Client: A phenylalanine on a short helix stands out in this site on chloroplast NAD(P)H-quinone oxidoreductase subunit I.

The target is: MPITICWALSAQALKILREPINLALFRRPLGRVYVIPERCKECGFCWSFCPMDVLERSDEFNPNGYRYPKVKSGKENDCVNCKMCSLICPELAIYTVEVS

My starting nanobody is: QVQLQESGGGTVQPGGSLKLSCSAAPESGYTIAVSGWFRQAPGQEREFVAGINHRKDSTYYADSVKGRFTISRDNAMNAVYLQMNSVKAEDTAVYYCAAVFPYYYSYYYYRLQYWGQGTQVTVSS

This is the structural model for those sequences.
């Protein structure tokens, strides 16, 4: 059995009698980014540290004069819900939620 | 299962130096996507210290440590280091290593971020 198939089947072994084997076994987790603009103070950590390069500084300012993060155009489905952006943000201005 | 192990904490005099190490158990076999150091002093919220985005090969530092601390890595050892120079009393905290691994390895629906248990750094005369 190929090593790739063995890896794919290890978690699938618990479900082999109930579900067909398909590419969903290999799908990455998806996340959706939410920003609370008024909390952001533009430290830049979230878009600099994003492992999937999903975030950038927006062209818009919050009421306190800070440019908050946004999702890059074309990367709306690239977030993997790793939650590092919320963890690194000192103001708790950004977080992610798992998308099914 | 990925586990991170910190080492190198201890007591150091103000103005002194200390090097922290963080290594991942080899079971994942994958290169870290991002890693970093966080710290928490008693009664304080956790604070970001330094990080590496391994995909961009770039480093980032909190303003409070910039110029004094250096983060580095050793991909062969699957390890991340924090060189702490010119330490101050305010650097006293428990230091945590954190890492995110590539997303294609999460077919078991486990979390992508992993943390060590923490290592105490105490700056005192």
């Amino acid at each position: 059995m190929p090593i790739t198939i063995c890896w794919a089947l290890s978690a699938q072994a618990l479900k082999i009698l109930r579900e067909p084997i398909n590419l969903a076994l290999f799908r990455r987790p998806l996340g959706r980014v939410y920003v609370i603009p008024e909390r952001c103070k533009e430290c830049g950590f979230c878009w600099s540290f994003c492992p999937m390069d999903v975030l950038e500084r927006s062209d818009e300012f919050n009421p306190n004069g800070y440019r908050y993060p946004k999702v890059k155009s074309g990367k709306e489905n690239d977030c993997v819900n790793c939650k590092m952006c919320s963890l690194i943000c000192p103001e708790l201005a950004i977080y992610t939620v798992e998308v099914s | 299962q990925v586990q991170l192990q910190e080492s190198g904490g201890g007591t150091v005099q103000p103005g002194g130096s200390l090097k922290l190490s963080c290594s991942a158990a080899p079971e994942s076999g994958y290169t870290i996507a991002v890693s970093g150091w966080f710290r928490q002093a008693p009664g304080q919220e956790r604070e970001f210290v330094a990080g590496i985005n391994h995909r961009k090969d770039s480093t980032y530092y909190a303003d409070s440590v910039k110029g004094r601390f250096t983060i580095s890595r050793d991909n062969a050892m699957n390890a991340v280091y924090l060189q702490m120079n010119s330490v101050k009393a305010e650097d006293t905290a428990v230091y945590y290593c954190a890492a995110v691994f590539p997303y294609y390895y999460s077919y078991y629906y486990y979390r992508l971020q992993y943390w060590g248990q923490g290592t105490q750094v105490t700056v005192s005369s």

Consultant: That is target F49, numbering sequentially along each chain rather than by an antibody scheme. Binder V34 rests against it and target P51. All the structures and binding effects here are computed, not measured.

Client: Binder Y103, in CDR3, lies against target R28 and M52. Is binding gained or reduced with Y103F?

Consultant: Neither; predicted binding is about unchanged, so the start remains the working design. Phenylalanine touches target R28 and P29, and the hydroxyl seems dispensable.

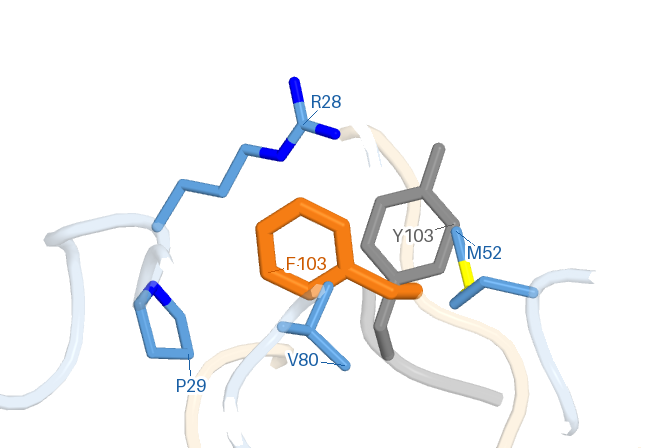
Y103F, old side chain gray and new orange, with target R28, P29, M52 and V80 in blue. Here and below, any dashes link polar atoms that lie close in one sampled model; the description keeps to bonds found in a majority of the models.

Client: Binder R55, in CDR2, grazes target P51 and M52. Say what R55Y does to the interaction.

Consultant: Nothing notable is predicted. The pose moves, putting the ring on target P51 and binder Y107 on target F26, apparently without net benefit.

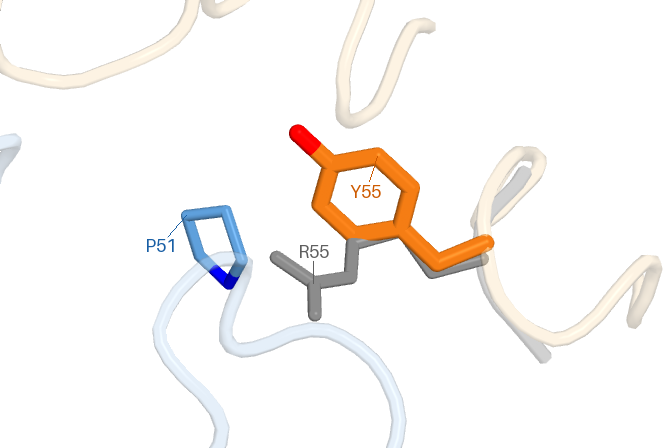
R55Y by target P51, with the old binder overlaid on the new pose.

Client: Binder S35, in CDR1, brushes target F49. Can you tell me whether S35P improves or worsens binding?

Consultant: It greatly worsens predicted binding, and no reliable pose emerges. Proline removes a backbone NH and restricts the chain, which may distort this strand.

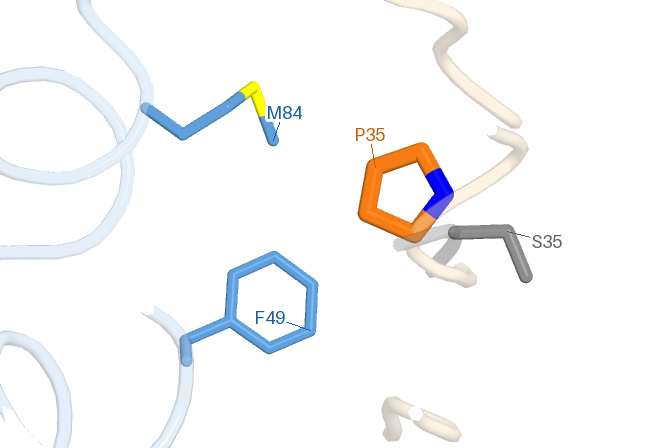
S35P overlaid on the earlier pose, with target F49 and M84.

Client: Binder Y60, in CDR2, touches target S48 and hydrogen-bonds to its backbone. Is binding gained or reduced with Y60Q?

Consultant: Gained, by a large predicted margin; this mutant becomes the working design. Glutamine lies against target F45 and F49 and bonds to S48. Binder N53, K56 and S58 gain bonds to the target backbone at F49, W47 and S48, respectively. The slimmer side chain probably lets CDR2 settle against the helix.

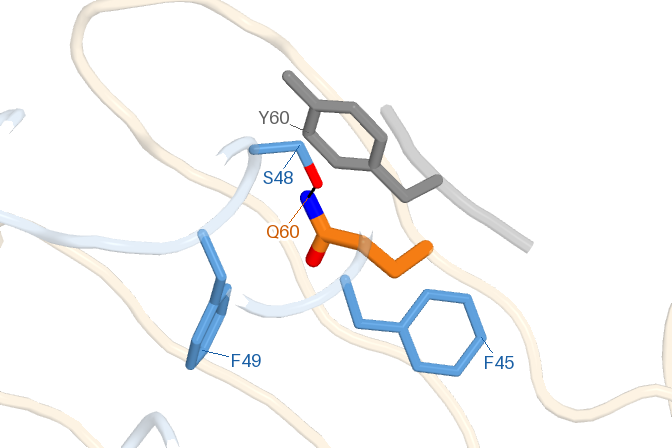
Y60Q with target F45, S48 and F49.

Client: Binder Y108, in CDR3, has no lasting target contact. Say what Y108D does to the interaction.

Consultant: It loosens the modelled interaction. Aspartate finds no partner either. Binder Y103 gains target R28, but binder P102 leaves target M52, and binder Y105 leaves target R28 and P29. The tyrosine may help shape the loop.

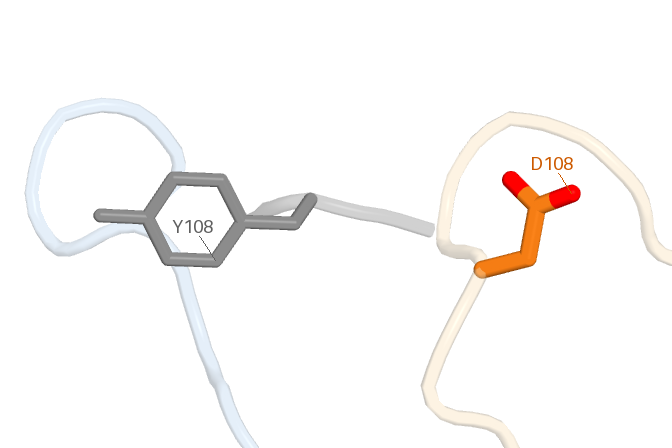
Y108D, with the old binder overlaid on the new pose.

Client: Binder Y104, in the same loop, also lacks a steady contact. Does Y104R improve or worsen binding?

Consultant: Worsens it, in the prediction. Arginine makes no stable contact, and binder Y105 again loses target R28 and P29. Positive charge may be unwelcome near the target's arginines.

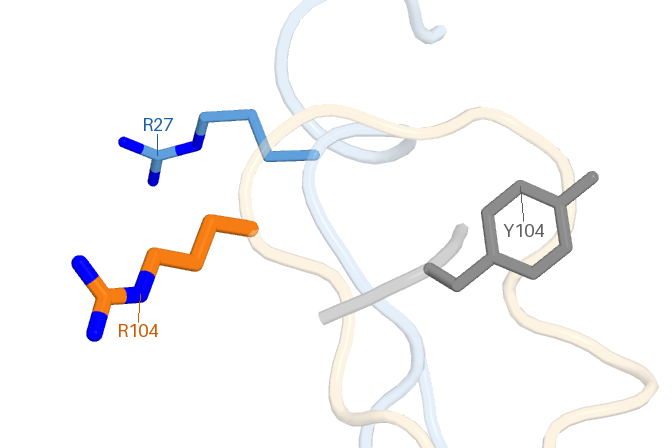
Y104R and target R27, with the old binder overlaid on the new pose.

Client: Back to binder S35, lightly touching target F49. Is binding gained or reduced with S35N?

Consultant: A gain is predicted, and the swap joins Y60Q in the working design. Asparagine still only grazes target F49, so the benefit looks indirect. Binder A33 now meets target P51, binder K56 leans on target D53, and binder S58 adds a bond to target S48, although binder V100 leaves target C82.

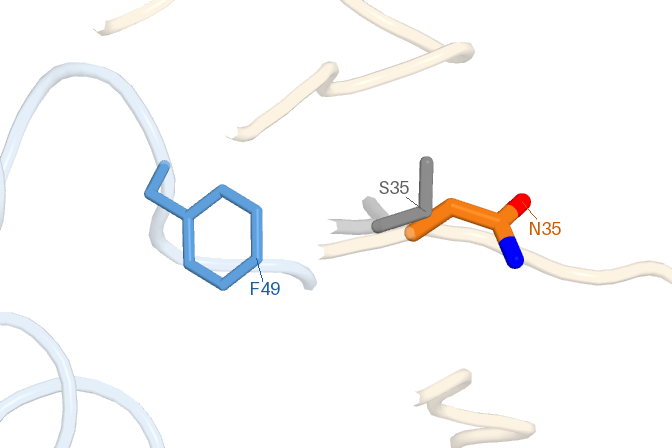
S35N beside target F49.

Client: Binder V34, in CDR1, sits on target F49 and P51. Say what V34Y does.

Consultant: It loosens the predicted interaction severely, leaving no trustworthy pose. Tyrosine is probably too large for the space valine fills.

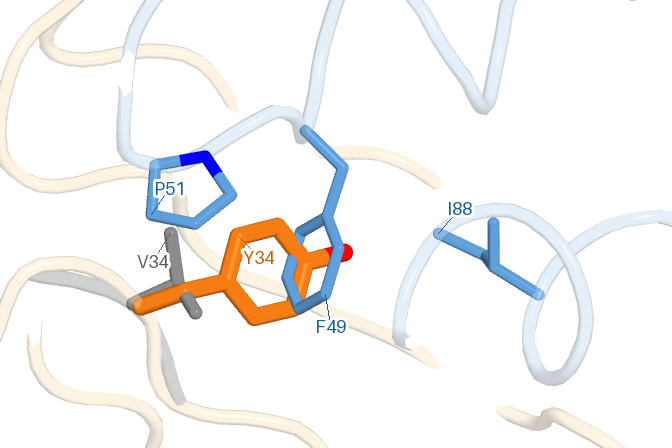
V34Y overlaid on the earlier pose, with target F49, P51 and I88.

Client: Binder Y108 now just reaches target P2. Can you tell me whether Y108D improves or worsens binding in this working design?

Consultant: It worsens predicted binding sharply. Aspartate holds no contact, and as the binder shifts, its N53 trades the backbone of target F49 for that of S48, while its S58 loses its bonds to target S48. A CDR3 swap seems able to unseat CDR2.

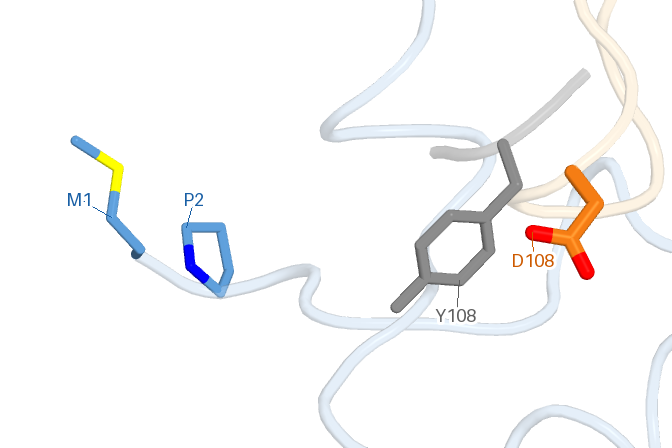
Y108D with target M1 and P2.

Client: Its neighbour, binder Y109, has no regular partner on the target. Is binding gained or reduced with Y109E?

Consultant: Much reduced, as computed. Glutamate has no partner either, and the same CDR2 bonds go. The local contacts don't explain why.

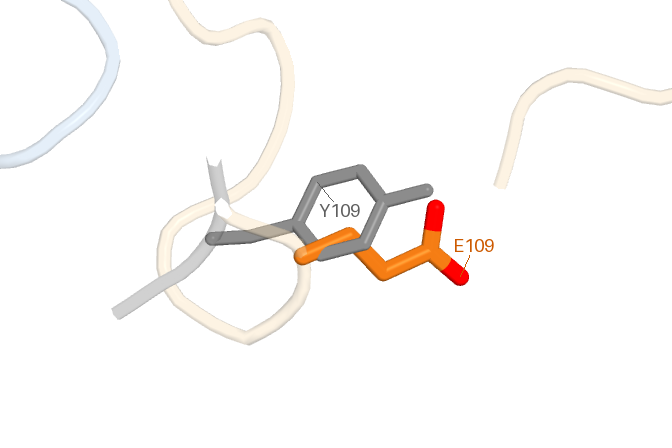
Y109E on the binder.

Client: Binder L112, in CDR3, rests on target V80 and C82. Say what L112F does to the interaction.

Consultant: It loosens it greatly in the model. The ring keeps both and adds target P29 and N81, but binder A33 leaves target P51, and binder N53 and S58 lose bonds to the helix backbone. The extra bulk probably levers the binder out of position.

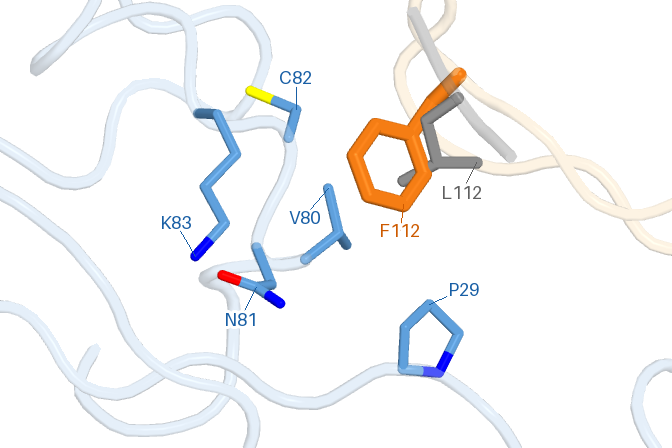
L112F among target P29, V80, N81, C82 and K83.

Client: Binder T59, in CDR2, skims target S48. Does T59Y improve or worsen binding?

Consultant: Neither; the prediction looks neutral, so threonine stays. Binder N53 picks up a backbone bond to target S48, but tyrosine makes no steady contact and probably points away.

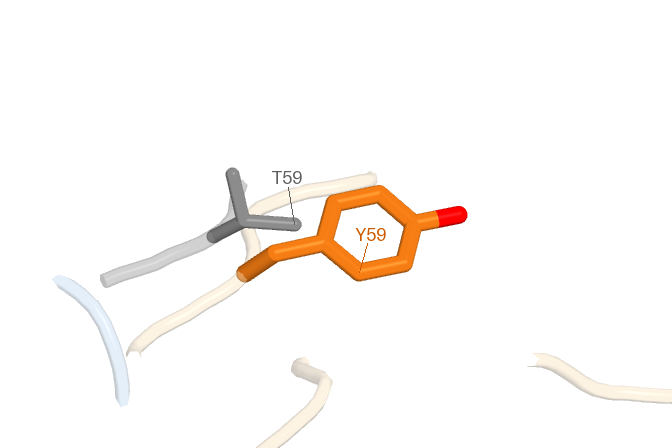
T59Y on the binder.

Client: Take binder L112 again, on target V80 and C82. Is binding gained or reduced with L112I?

Consultant: Neither; expected binding is about the same, and leucine stays. Isoleucine keeps both contacts with none lost elsewhere, suggesting that this spot suits a side chain of leucine's size.

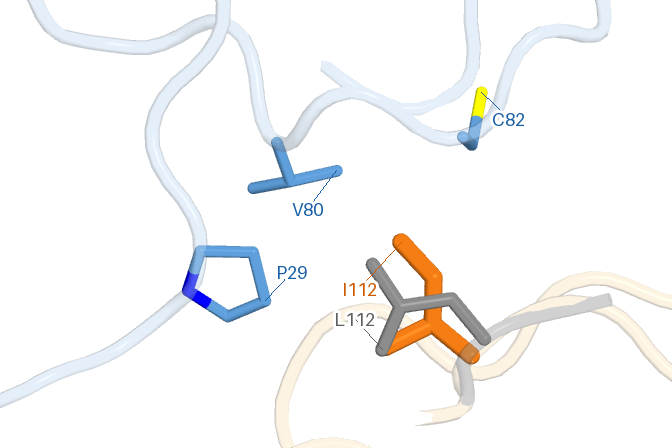
L112I with target P29, V80 and C82.

Client: Binder V100, in CDR3, nestles against target P51 and M84. Say what V100Q does.

Consultant: It weakens the predicted interaction drastically, and the mutant cannot be placed with confidence. A longer, polar side chain probably fits this greasy patch poorly.

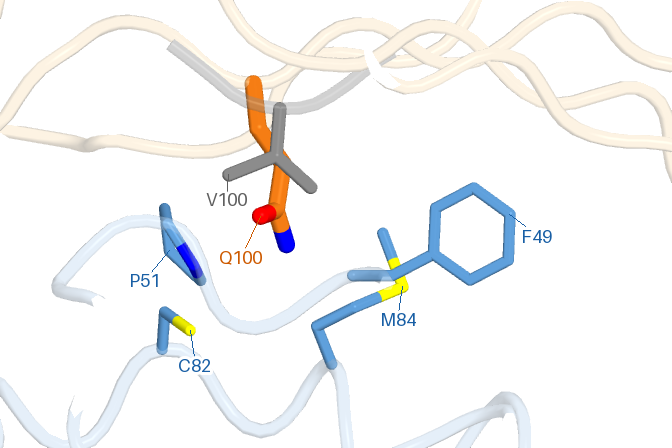
V100Q with target F49, P51, C82 and M84.

Client: Binder K56, in CDR2, forms a salt bridge with target D53 and bonds to the backbone of target W47. Can you tell me whether K56H improves or worsens binding?

Consultant: Worsens it, by a wide computed margin. Histidine only brushes target S48 and D53, and binder N53, S58 and Q60 lose bonds too. Shorter and mostly uncharged, it presumably cannot replace lysine's reach and charge.

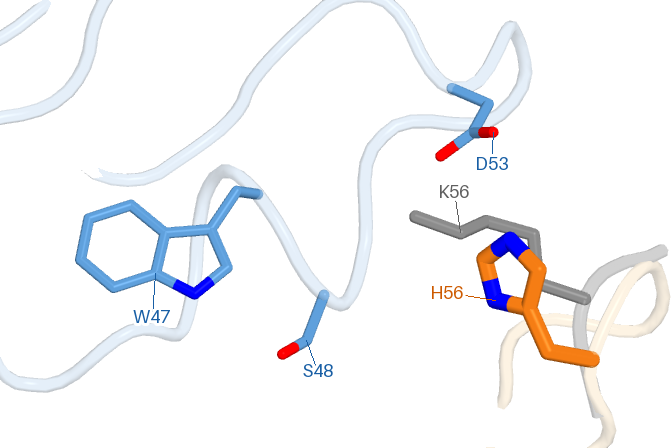
K56H with target W47, S48 and D53.

Client: Binder G36, in CDR1, scarcely meets target F49. Is binding gained or reduced with G36V?

Consultant: Heavily reduced, the prediction says. Valine reaches target M84, but binder N53 loses its backbone bonds to target F49 and C50, and binder K56 no longer lies against target D53. The added side chain may act as a wedge.

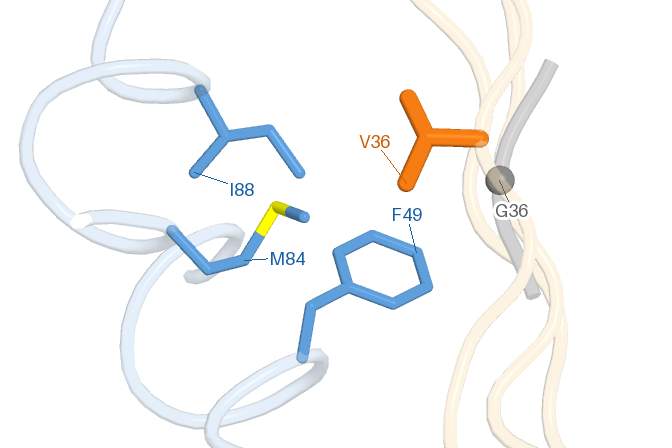
G36V with target F49, M84 and I88.

Client: Say what G36W does at that same glycine beside target F49.

Consultant: It also loosens the modelled interaction greatly. Tryptophan touches target F49 and M84, but the same CDR2 contacts go, and binder K56 nears the like-charged target K72. Both swaps suggest there is little spare room here.

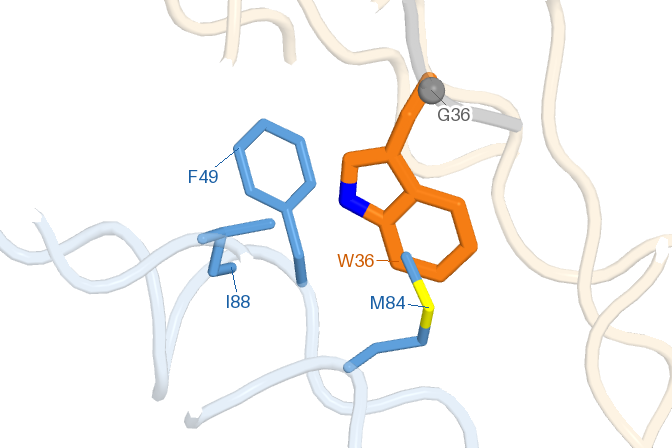
G36W with target F49, M84 and I88.

Client: Binder Q60 touches target F45, S48 and F49, bonding to the serine's backbone and side chain. Does Q60Y improve or worsen binding?

Consultant: It makes predicted binding far worse. Tyrosine keeps only its contact and backbone bond with target S48; binder N53 loses its bond to target F49, and binder S58 its bonds to target S48. This reversal supports the idea that glutamine lets CDR2 seat closely.

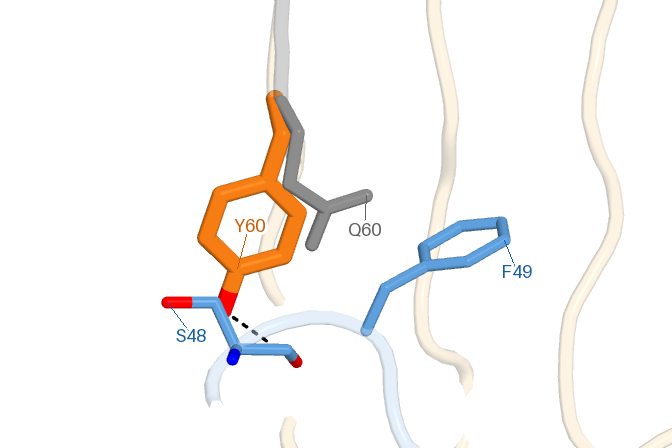
Q60Y by target S48 and F49, with the old binder overlaid on the new pose.

Client: Which design comes out best overall?

Consultant: S35N+Y60Q, predicted to bind far better than the start, with a confidently modelled interface. Its sequence is: QVQLQESGGGTVQPGGSLKLSCSAAPESGYTIAVNGWFRQAPGQEREFVAGINHRKDSTQYADSVKGRFTISRDNAMNAVYLQMNSVKAEDTAVYYCAAVFPYYYSYYYYRLQYWGQGTQVTVSS

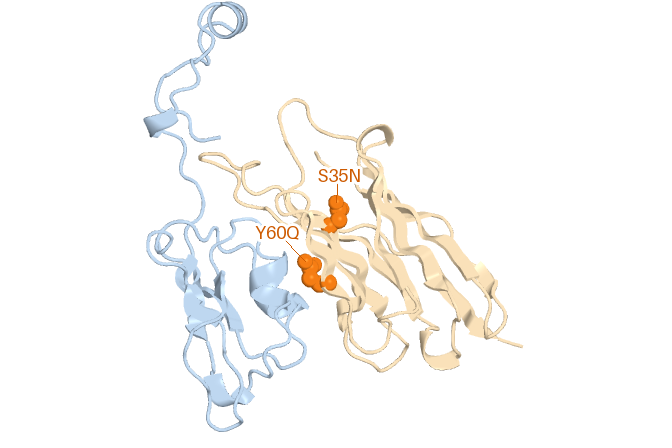
The final complex, target pale blue and binder pale orange, with S35N+Y60Q as orange spheres.

Client: So what does this target want from a binder?

Consultant: The predictions favor a polar CDR2 that hydrogen-bonds along target W47 to P51. That means glutamine at binder position 60, supported by N53 and S58, and lysine at 56 to reach target D53. Asparagine at binder position 35 seems to help indirectly.

Around target F49, P51 and M84, they favor compact side chains: valine at binder positions 34 and 100, and glycine at 36. Leucine or isoleucine at 112 suits target V80 and C82. The binder's framework F38, F48 and W115 cover target F45, M84, L87 and I88, and its Y105 covers target R27 to P29, though no swap tests these.

In the binder, they disfavor proline at 35, extra bulk at 34, 36, 60 or 112, glutamine at 100, histidine at 56, and the charged replacements tried at Y104, Y108 and Y109. Extra local contact is not expected to pay when it costs CDR2 its hydrogen bonds.